User: The target is a plasmid stabilization system protein from Flavobacteriales. Where does the starting minibinder sit on it?

Target sequence: MALKIVWTPQAENGLDKVLDYLEKEWTIMEILNLEQNINDLLTRISKYPKICPQTGKYNNVHKGLVDKNNYIIYRIQPKKELIEIINFRGTKQKPIK

Starting binder: DDEEEELEILREYLIQAQKLIKAKNVDELKKLFKRAQRIILKMRVIKQNNSEELMKLEAQISNIFISMIIKFEEEEDDDDDDERRR

A model of the two together, with the target as the first chain:
């Protein structure tokens, strides 16, 4: 059974920052690719919550790679039958300028 | 609800895109399309909205953007007031 995905405000803000960067650089295709990559990852973890490696000291917290430039941190909440996206981060969000 | 408000914003963007392509305002149409795609992405991945309404709005806005690329890229290639067949 697939778990529901919910996002924290912190994760939404992280996604917004990545989108701000992409929009500055003219990357419509990168925006479309990002959407597809996020959906692919969310589908995988909704079905296989433990497929991505654990991160930090908590057993229920995992790090999932969206693509070469982006990742999420998510928490499995079995009692609520959901996955909570707690961070969305890019590896290089800003150019030096 | 928030999703309906976002759908209304996309509908307004569709109207604006129709005006911008008639005005041949390529720069503003590109900016509008980026804003629209941002909203669409967030509705799909955060709100997990897979409705036909969202799909129709995306298709309509994308069709206008594609029309702009086809028409205005041809004009840019020949935009030096010379008669060129390129």
């Amino acid at each position: 059974m697939a778990l529901k995905i919910v996002w924290t405000p912190q994760a939404e803000n992280g996604l917004d920052k990545v989108l701000d960067y992409l929009e500055k650089e003219w990357t419509i295709m990168e925006i479309l690719n990002l959407e597809q990559n996020i959906n692919d990852l969310l589908t995988r973890i909704s079905k296989y919550p433990k497929i991505c490696p654990q991160t930090g000291k908590y057993n229920n917290v995992h790090k999932g790679l969206v693509d070469k430039n982006n990742y999420i941190i998510y928490r499995i909440q079995p009692k609520k039958e959901l996955i909570e996206i707690i961070n969305f981060r890019g590896t290089k969000q800003k150019p030096i300028k | 609800d928030d999703e309906e408000e976002e759908l209304e914003i996309l509908r307004e963007y569709l109207i604006q895109a129709q005006k911008l392509i008639k005005a041949k305002n390529v720069d503003e149409l590109k900016k509008l399309f980026k804003r629209a795609q941002r909203i669409i992405l967030k509705m799909r991945v955060i709100k997990q909205n897979n409705s036909e309404e969202l799909m129709k709005l995306e298709a309509q806005i994308s069709n206008i953007f594609i029309s702009m690329i086809i028409k205005f890229e041809e004009e840019e290639d020949d935009d030096d007031d010379d008669e060129r067949r390129r």

Reply: Mainly through its second helix, it covers a largely helical site, where the target's hydrophobic Trp7, Leu15, Leu19, Ile28 and Ile38 lie alongside acidic Asp16, Asp20, Glu23 and Glu35. All structures and binding outcomes here are computed, not measured.

User: Each trial modifies the incumbent, the best design so far. Rank F33Q, Q48H and F65W against the start: which binds more strongly?

Reply: Neither; they are predicted to be about equivalent, so the start stays. Binder His48 gains a hydrogen bond to the backbone of target Ile5. Trp65 still rests against target Ile28, which Gln33, unlike the phenylalanine, only grazes.

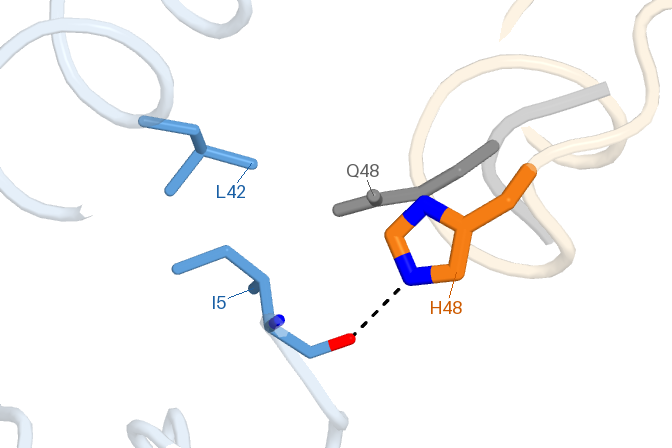
Q48H is shown near target Ile5 and Leu42, with the old side chain gray, the new one orange and target residues blue. In every panel, a dashed line is a polar contact in that particular model; the text counts only contacts that most of the models share.

User: Explain briefly how R38Q, L41P and R44N change binding.

Reply: They erode predicted binding severely, leaving no reliable pose. The binder gives up arginines that paired with target Asp16, Asp20, Glu23 and Glu35, and proline may distort its helix.

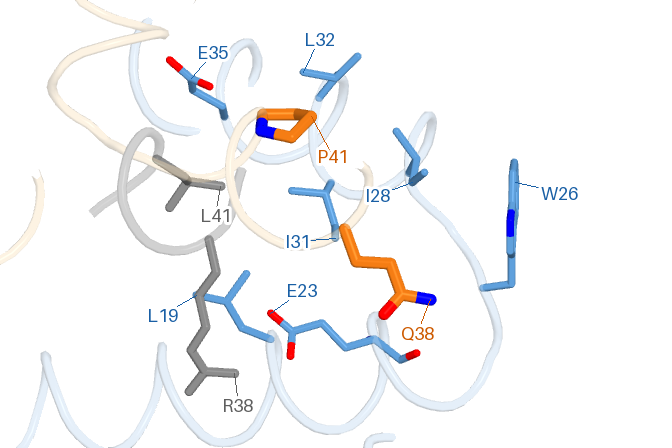
R38Q and L41P are overlaid on the earlier pose, near target Leu19, Glu23 and Glu35.

User: Do L41D, R44K and I46L bring stronger binding?

Reply: No, modelled binding weakens greatly, and the binder's placement is uncertain. Its Leu41 lay against target Leu15, Leu19 and Glu35, so aspartate plausibly puts a negative charge among hydrophobic groups and beside another acid.

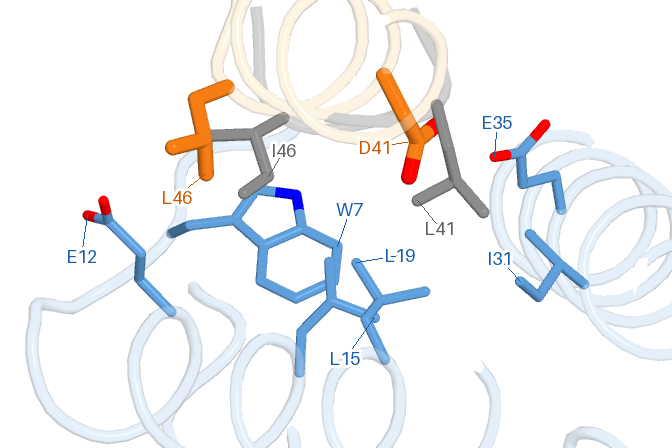
L41D and I46L are shown with target Trp7, Leu15, Leu19 and Glu35.

User: How do R44K, F65V and S67K rank against the incumbent?

Reply: They look equivalent in the prediction and are not kept. Binder Lys44 preserves the salt bridge to target Glu35, Val65 loses touch with target Ile28, and position 67 makes no lasting contact either way.

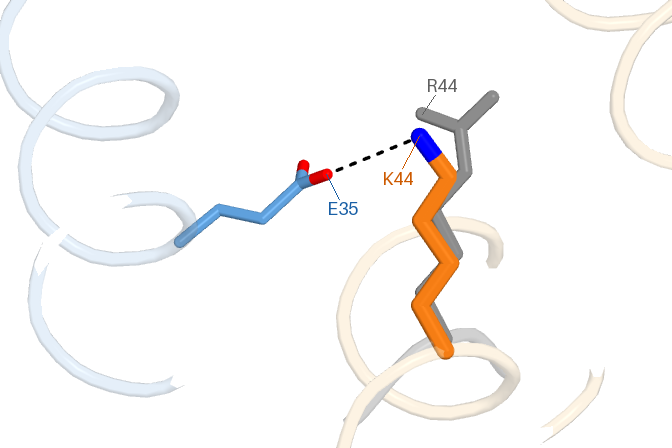
R44K is shown beside target Glu35.

User: What do L41I, V45F and I46V do to binding?

Reply: They boost predicted binding, making this the incumbent. Binder Val45 touched target Trp7 and Ile38; Phe45 keeps the backbone hydrogen bond to Trp7 and spreads across Glu35, Ile38, Asn39 and Leu42. Binder Ile41 and Val46 give up target Leu15, while binder Gln37 gains a hydrogen bond to Glu35. The ring may fill this surface better, though its contribution is not isolated.

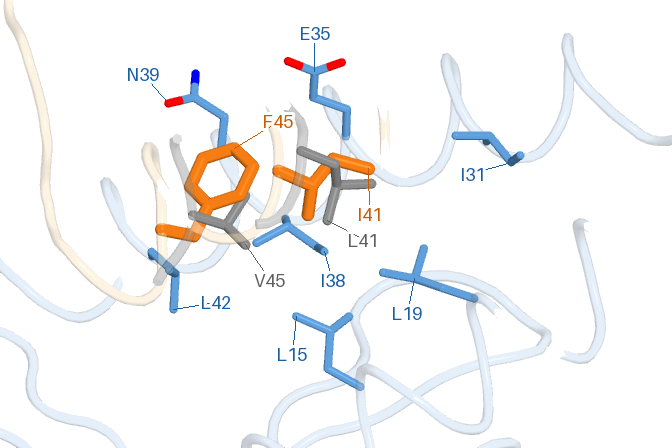
V45F and L41I are shown with target Leu19, Glu35, Ile38, Asn39 and Leu42.

User: Do F33W, K34L and V46G strengthen binding?

Reply: No, computed binding falls sharply, and the pose shifts. Binder Trp33 trades target Ile28 for Trp26 and Ile31, Leu34 lacks lysine's hydrogen bond to the target's Glu23 backbone, and Gly46 loses valine's packing against target Trp7 and Glu12.

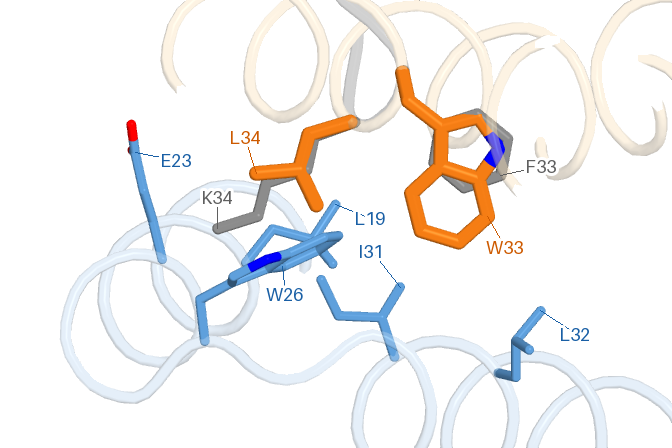
K34L and F33W are shown near target Glu23, Trp26 and Ile31, with the old binder overlaid on the new pose.

User: Which binds more strongly, the incumbent or a variant with Q37V, R38W and F45A?

Reply: The incumbent, by a wide predicted margin. The binder loses Gln37's hydrogen bond to target Glu35 and Arg38's salt bridges to target Asp20 and Glu23. Alanine scarcely reaches the surface that Phe45 covered.

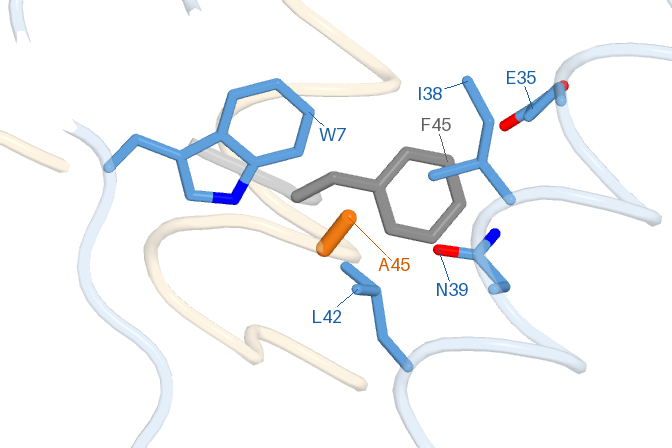
F45A is shown with target Trp7, Ile38, Asn39 and Leu42.

User: How do I41Y, F45H and Q48M affect binding?

Reply: They greatly erode modelled binding, and no dependable pose emerges. Tyrosine may be too bulky where binder Ile41 met target Leu19 and Glu35, and histidine too polar for target Ile38 and Leu42.

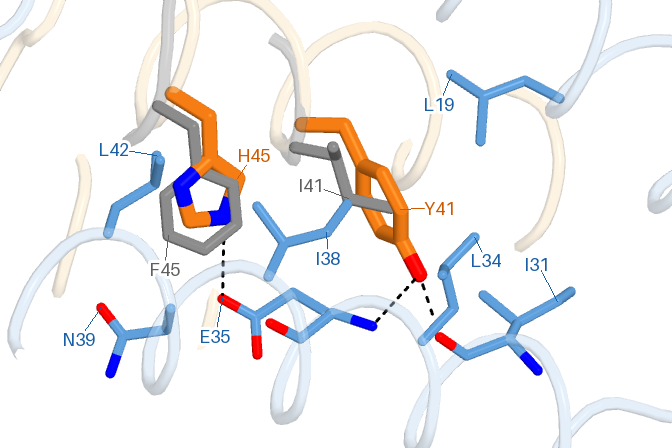
F45H and I41Y are shown with target Leu19, Glu35, Ile38 and Leu42.

User: Does stronger binding result from R44K and E76K?

Reply: No; predicted binding roughly matches the incumbent, which stays. Binder Lys44 again takes over arginine's pairing with target Glu35, and position 76 has no steady partner before or after.

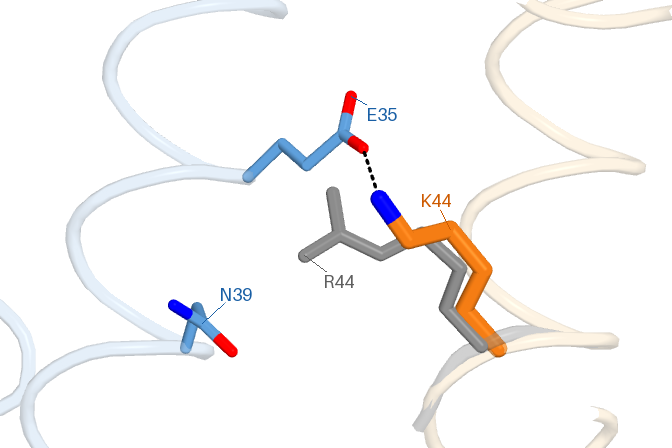
R44K is shown with target Glu35 and Asn39.

User: Rank R35K with R44G against the incumbent.

Reply: The incumbent is predicted to bind far more strongly. Binder position 35 only brushes target Glu23 with either residue, but Gly44 removes the salt bridge to target Glu35. That loss, perhaps with glycine loosening the helix, is the likelier cause.

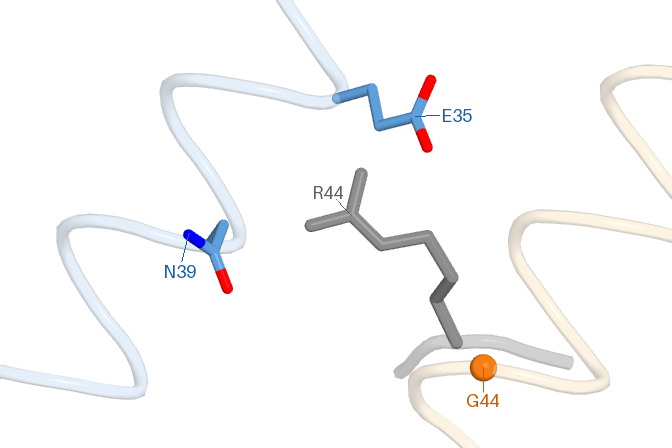
R44G is shown with target Glu35 and Asn39.

User: Explain how K30D and R38H change binding.

Reply: They boost computed binding, and both enter the incumbent. Binder Arg38 formed salt bridges with target Asp20 and Glu23; His38 instead hydrogen-bonds to Asp16 and Glu23, nestling against both and Leu19. Binder Asp30 drops lysine's contacts with target Trp26 and Ile28. A compact polar ring may suit this acidic patch, but either replacement could be responsible.

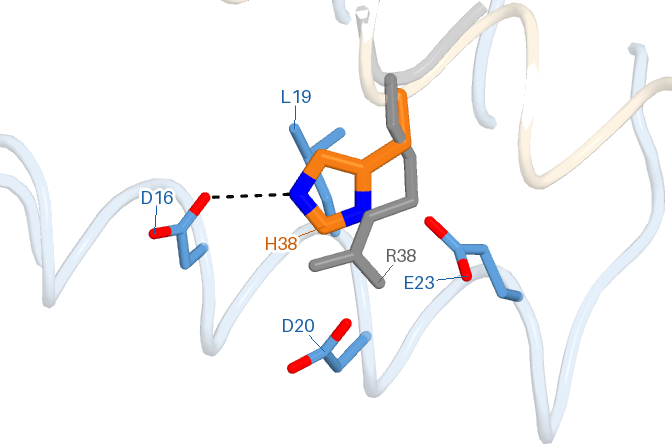
R38H is shown with target Asp16, Leu19, Asp20 and Glu23.

User: Do R44K, M55K and D82K bring stronger binding?

Reply: Yes, stronger binding is predicted, and all three carry forward. Binder Lys44 keeps the bridge to target Glu35 but loses arginine's hydrogen bond to Asn39, while positions 55 and 82 make no stable target contact. The contacts do not explain the gain, though added positive charge might suit the acidic site.

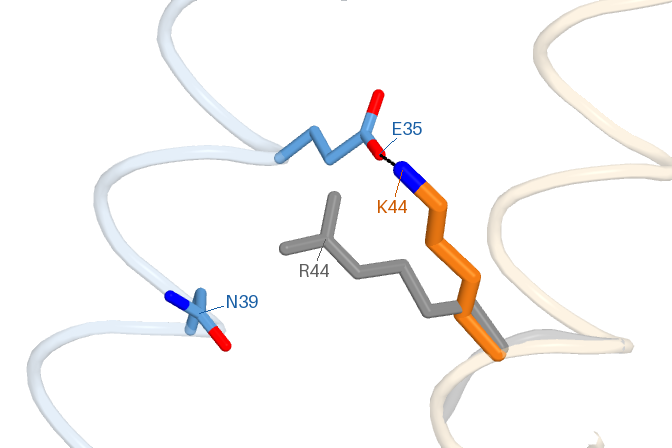
R44K is shown beside target Glu35 and Asn39.

User: Where do K42Y, F45I and V46N rank?

Reply: Far below the incumbent in predicted binding. Binder Tyr42 forfeits the salt bridge to target Asp16, Ile45 loses the backbone hydrogen bond to target Trp7 and the reach to Asn39 and Leu42, and Asn46 lets go of target Glu12.

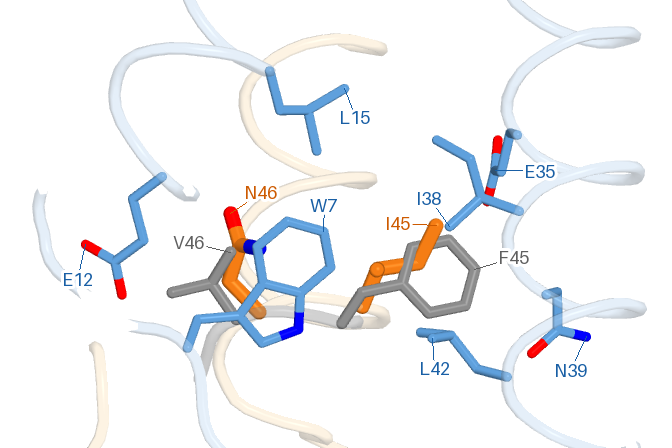
F45I and V46N are shown with target Trp7, Glu12, Asn39 and Leu42.

User: What is the effect of K44H, F45A and F65V?

Reply: They erode modelled binding badly. Binder His44 no longer bridges to target Glu35, and Ala45 keeps the backbone hydrogen bond to target Trp7 but none of the ring's packing. Val65 still meets target Ile28, so the other two replacements probably matter more.

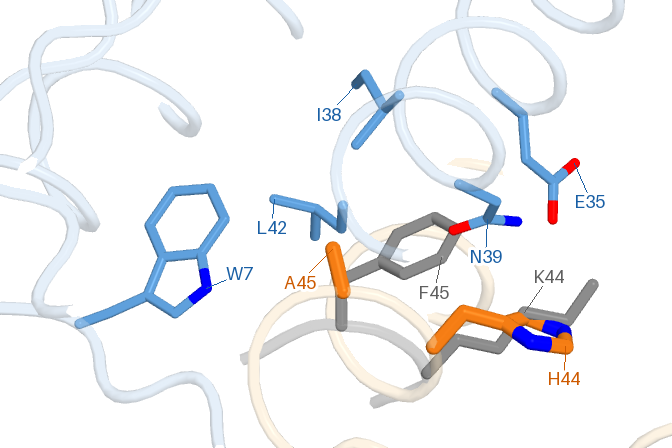
F45A and K44H are shown with target Trp7, Glu35, Ile38 and Leu42.

User: Do K34R, I41H and Q48L improve on the incumbent?

Reply: No, expected binding is much weaker, with no trustworthy pose. Binder Lys34 hydrogen-bonded to the target backbone at Glu23 and Trp26, as Gln48 did at Ile5. Leucine's side chain cannot do this, arginine has a different reach, and histidine may fit poorly against target Leu19.

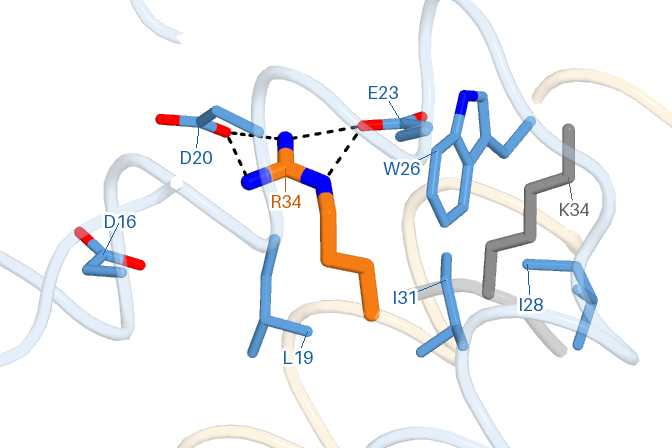
K34R is shown with target Glu23, Trp26, Ile28 and Ile31.

User: Rank K34E, R35F and F45H against the incumbent.

Reply: The incumbent is far stronger in the prediction, and the variant cannot be placed reliably. Binder Glu34 probably repels the backbone oxygens that lysine engaged, Phe35 cannot replace arginine's salt bridges to target Asp20 and Glu23, and His45 is less hydrophobic than phenylalanine.

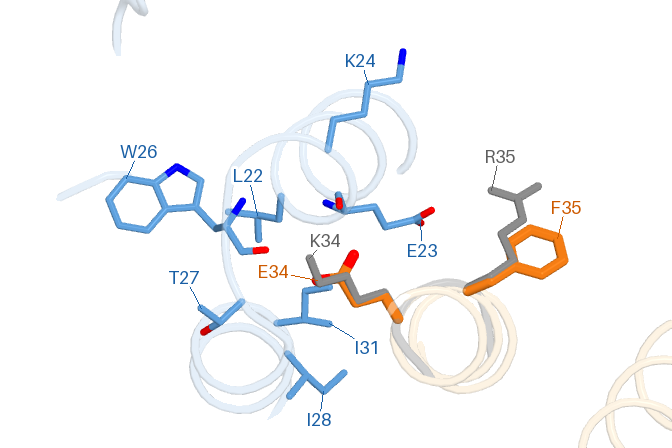
K34E and R35F are overlaid on the earlier pose, near target Glu23, Trp26 and Ile28.

User: How do K34P, V46Y and E58M change binding?

Reply: They erode predicted binding steeply. Binder Tyr46 adds hydrogen bonds to target Asp16 and the Glu12 backbone, and Met58 removes a negative charge near target Glu35. However, binder Lys42 loses its bridge to Asp16, while Pro34 loses lysine's hydrogen bonds and may bend the helix. These costs seem to outweigh the gains.

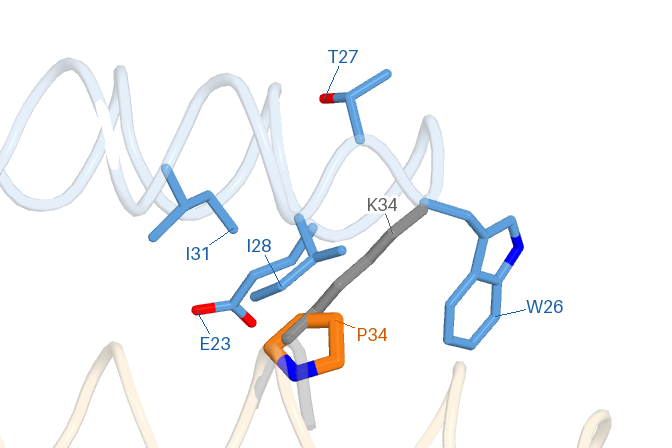
K34P is shown with target Glu23, Trp26, Thr27 and Ile28.

User: Do R35A, H38M and Q48L bring stronger binding?

Reply: No, computed binding weakens greatly. Binder Ala35 loses the bridges to target Asp20 and Glu23, and Leu48 the hydrogen bond to target Ile5. Met38 still lies against target Leu19 and Glu23 but lacks histidine's hydrogen bonds, suggesting that packing alone is insufficient here.

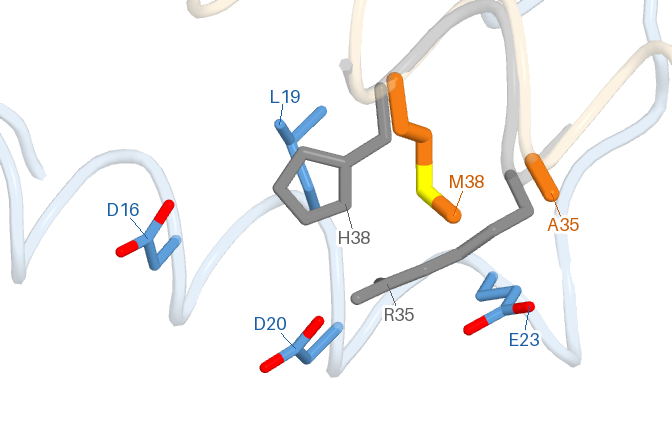
H38M and R35A are shown with target Asp16, Leu19, Asp20 and Glu23.

User: Which design is best overall?

Reply: The one from trial 12, carrying K30D, R38H, L41I, R44K, V45F, I46V, M55K and D82K. It is predicted to bind far better than the start, with a confidently modelled interface.

Final sequence: DDEEEELEILREYLIQAQKLIKAKNVDELDKLFKRAQHIIIKMKFVKQNNSEELKKLEAQISNIFISMIIKFEEEEDDDDDKERRR

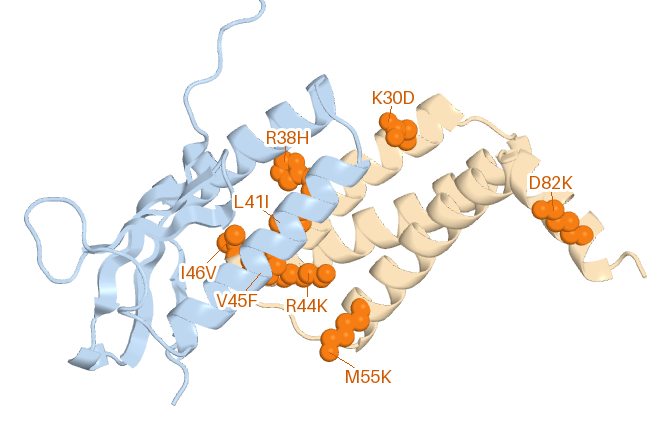
The final complex shows the target in pale blue and the binder in pale orange, with side chains that differ from the start as orange spheres.

User: What does this target want from a binder?

Reply: The predictions favor a helix that combines hydrophobic packing with partners for the target's acids. On the binder, that means phenylalanine at 45 against target Ile38 and Leu42, an aliphatic residue at 41 against target Leu19, and valine at 46 against target Trp7.

Around these, they favor binder Arg35, His38 and Lys42 facing target Asp16, Asp20 and Glu23, with Gln37 and a lysine or arginine at 44 facing target Glu35. Binder Lys34 and Gln48 supply hydrogen bonds to the target backbone.

They disfavor proline or glycine in this helix, aspartate or aromatic rings at 41, smaller or more polar substitutes for Phe45, and stripping away partners of the acidic residues. Because the replacements come in groups, each preference for a single position remains an inference.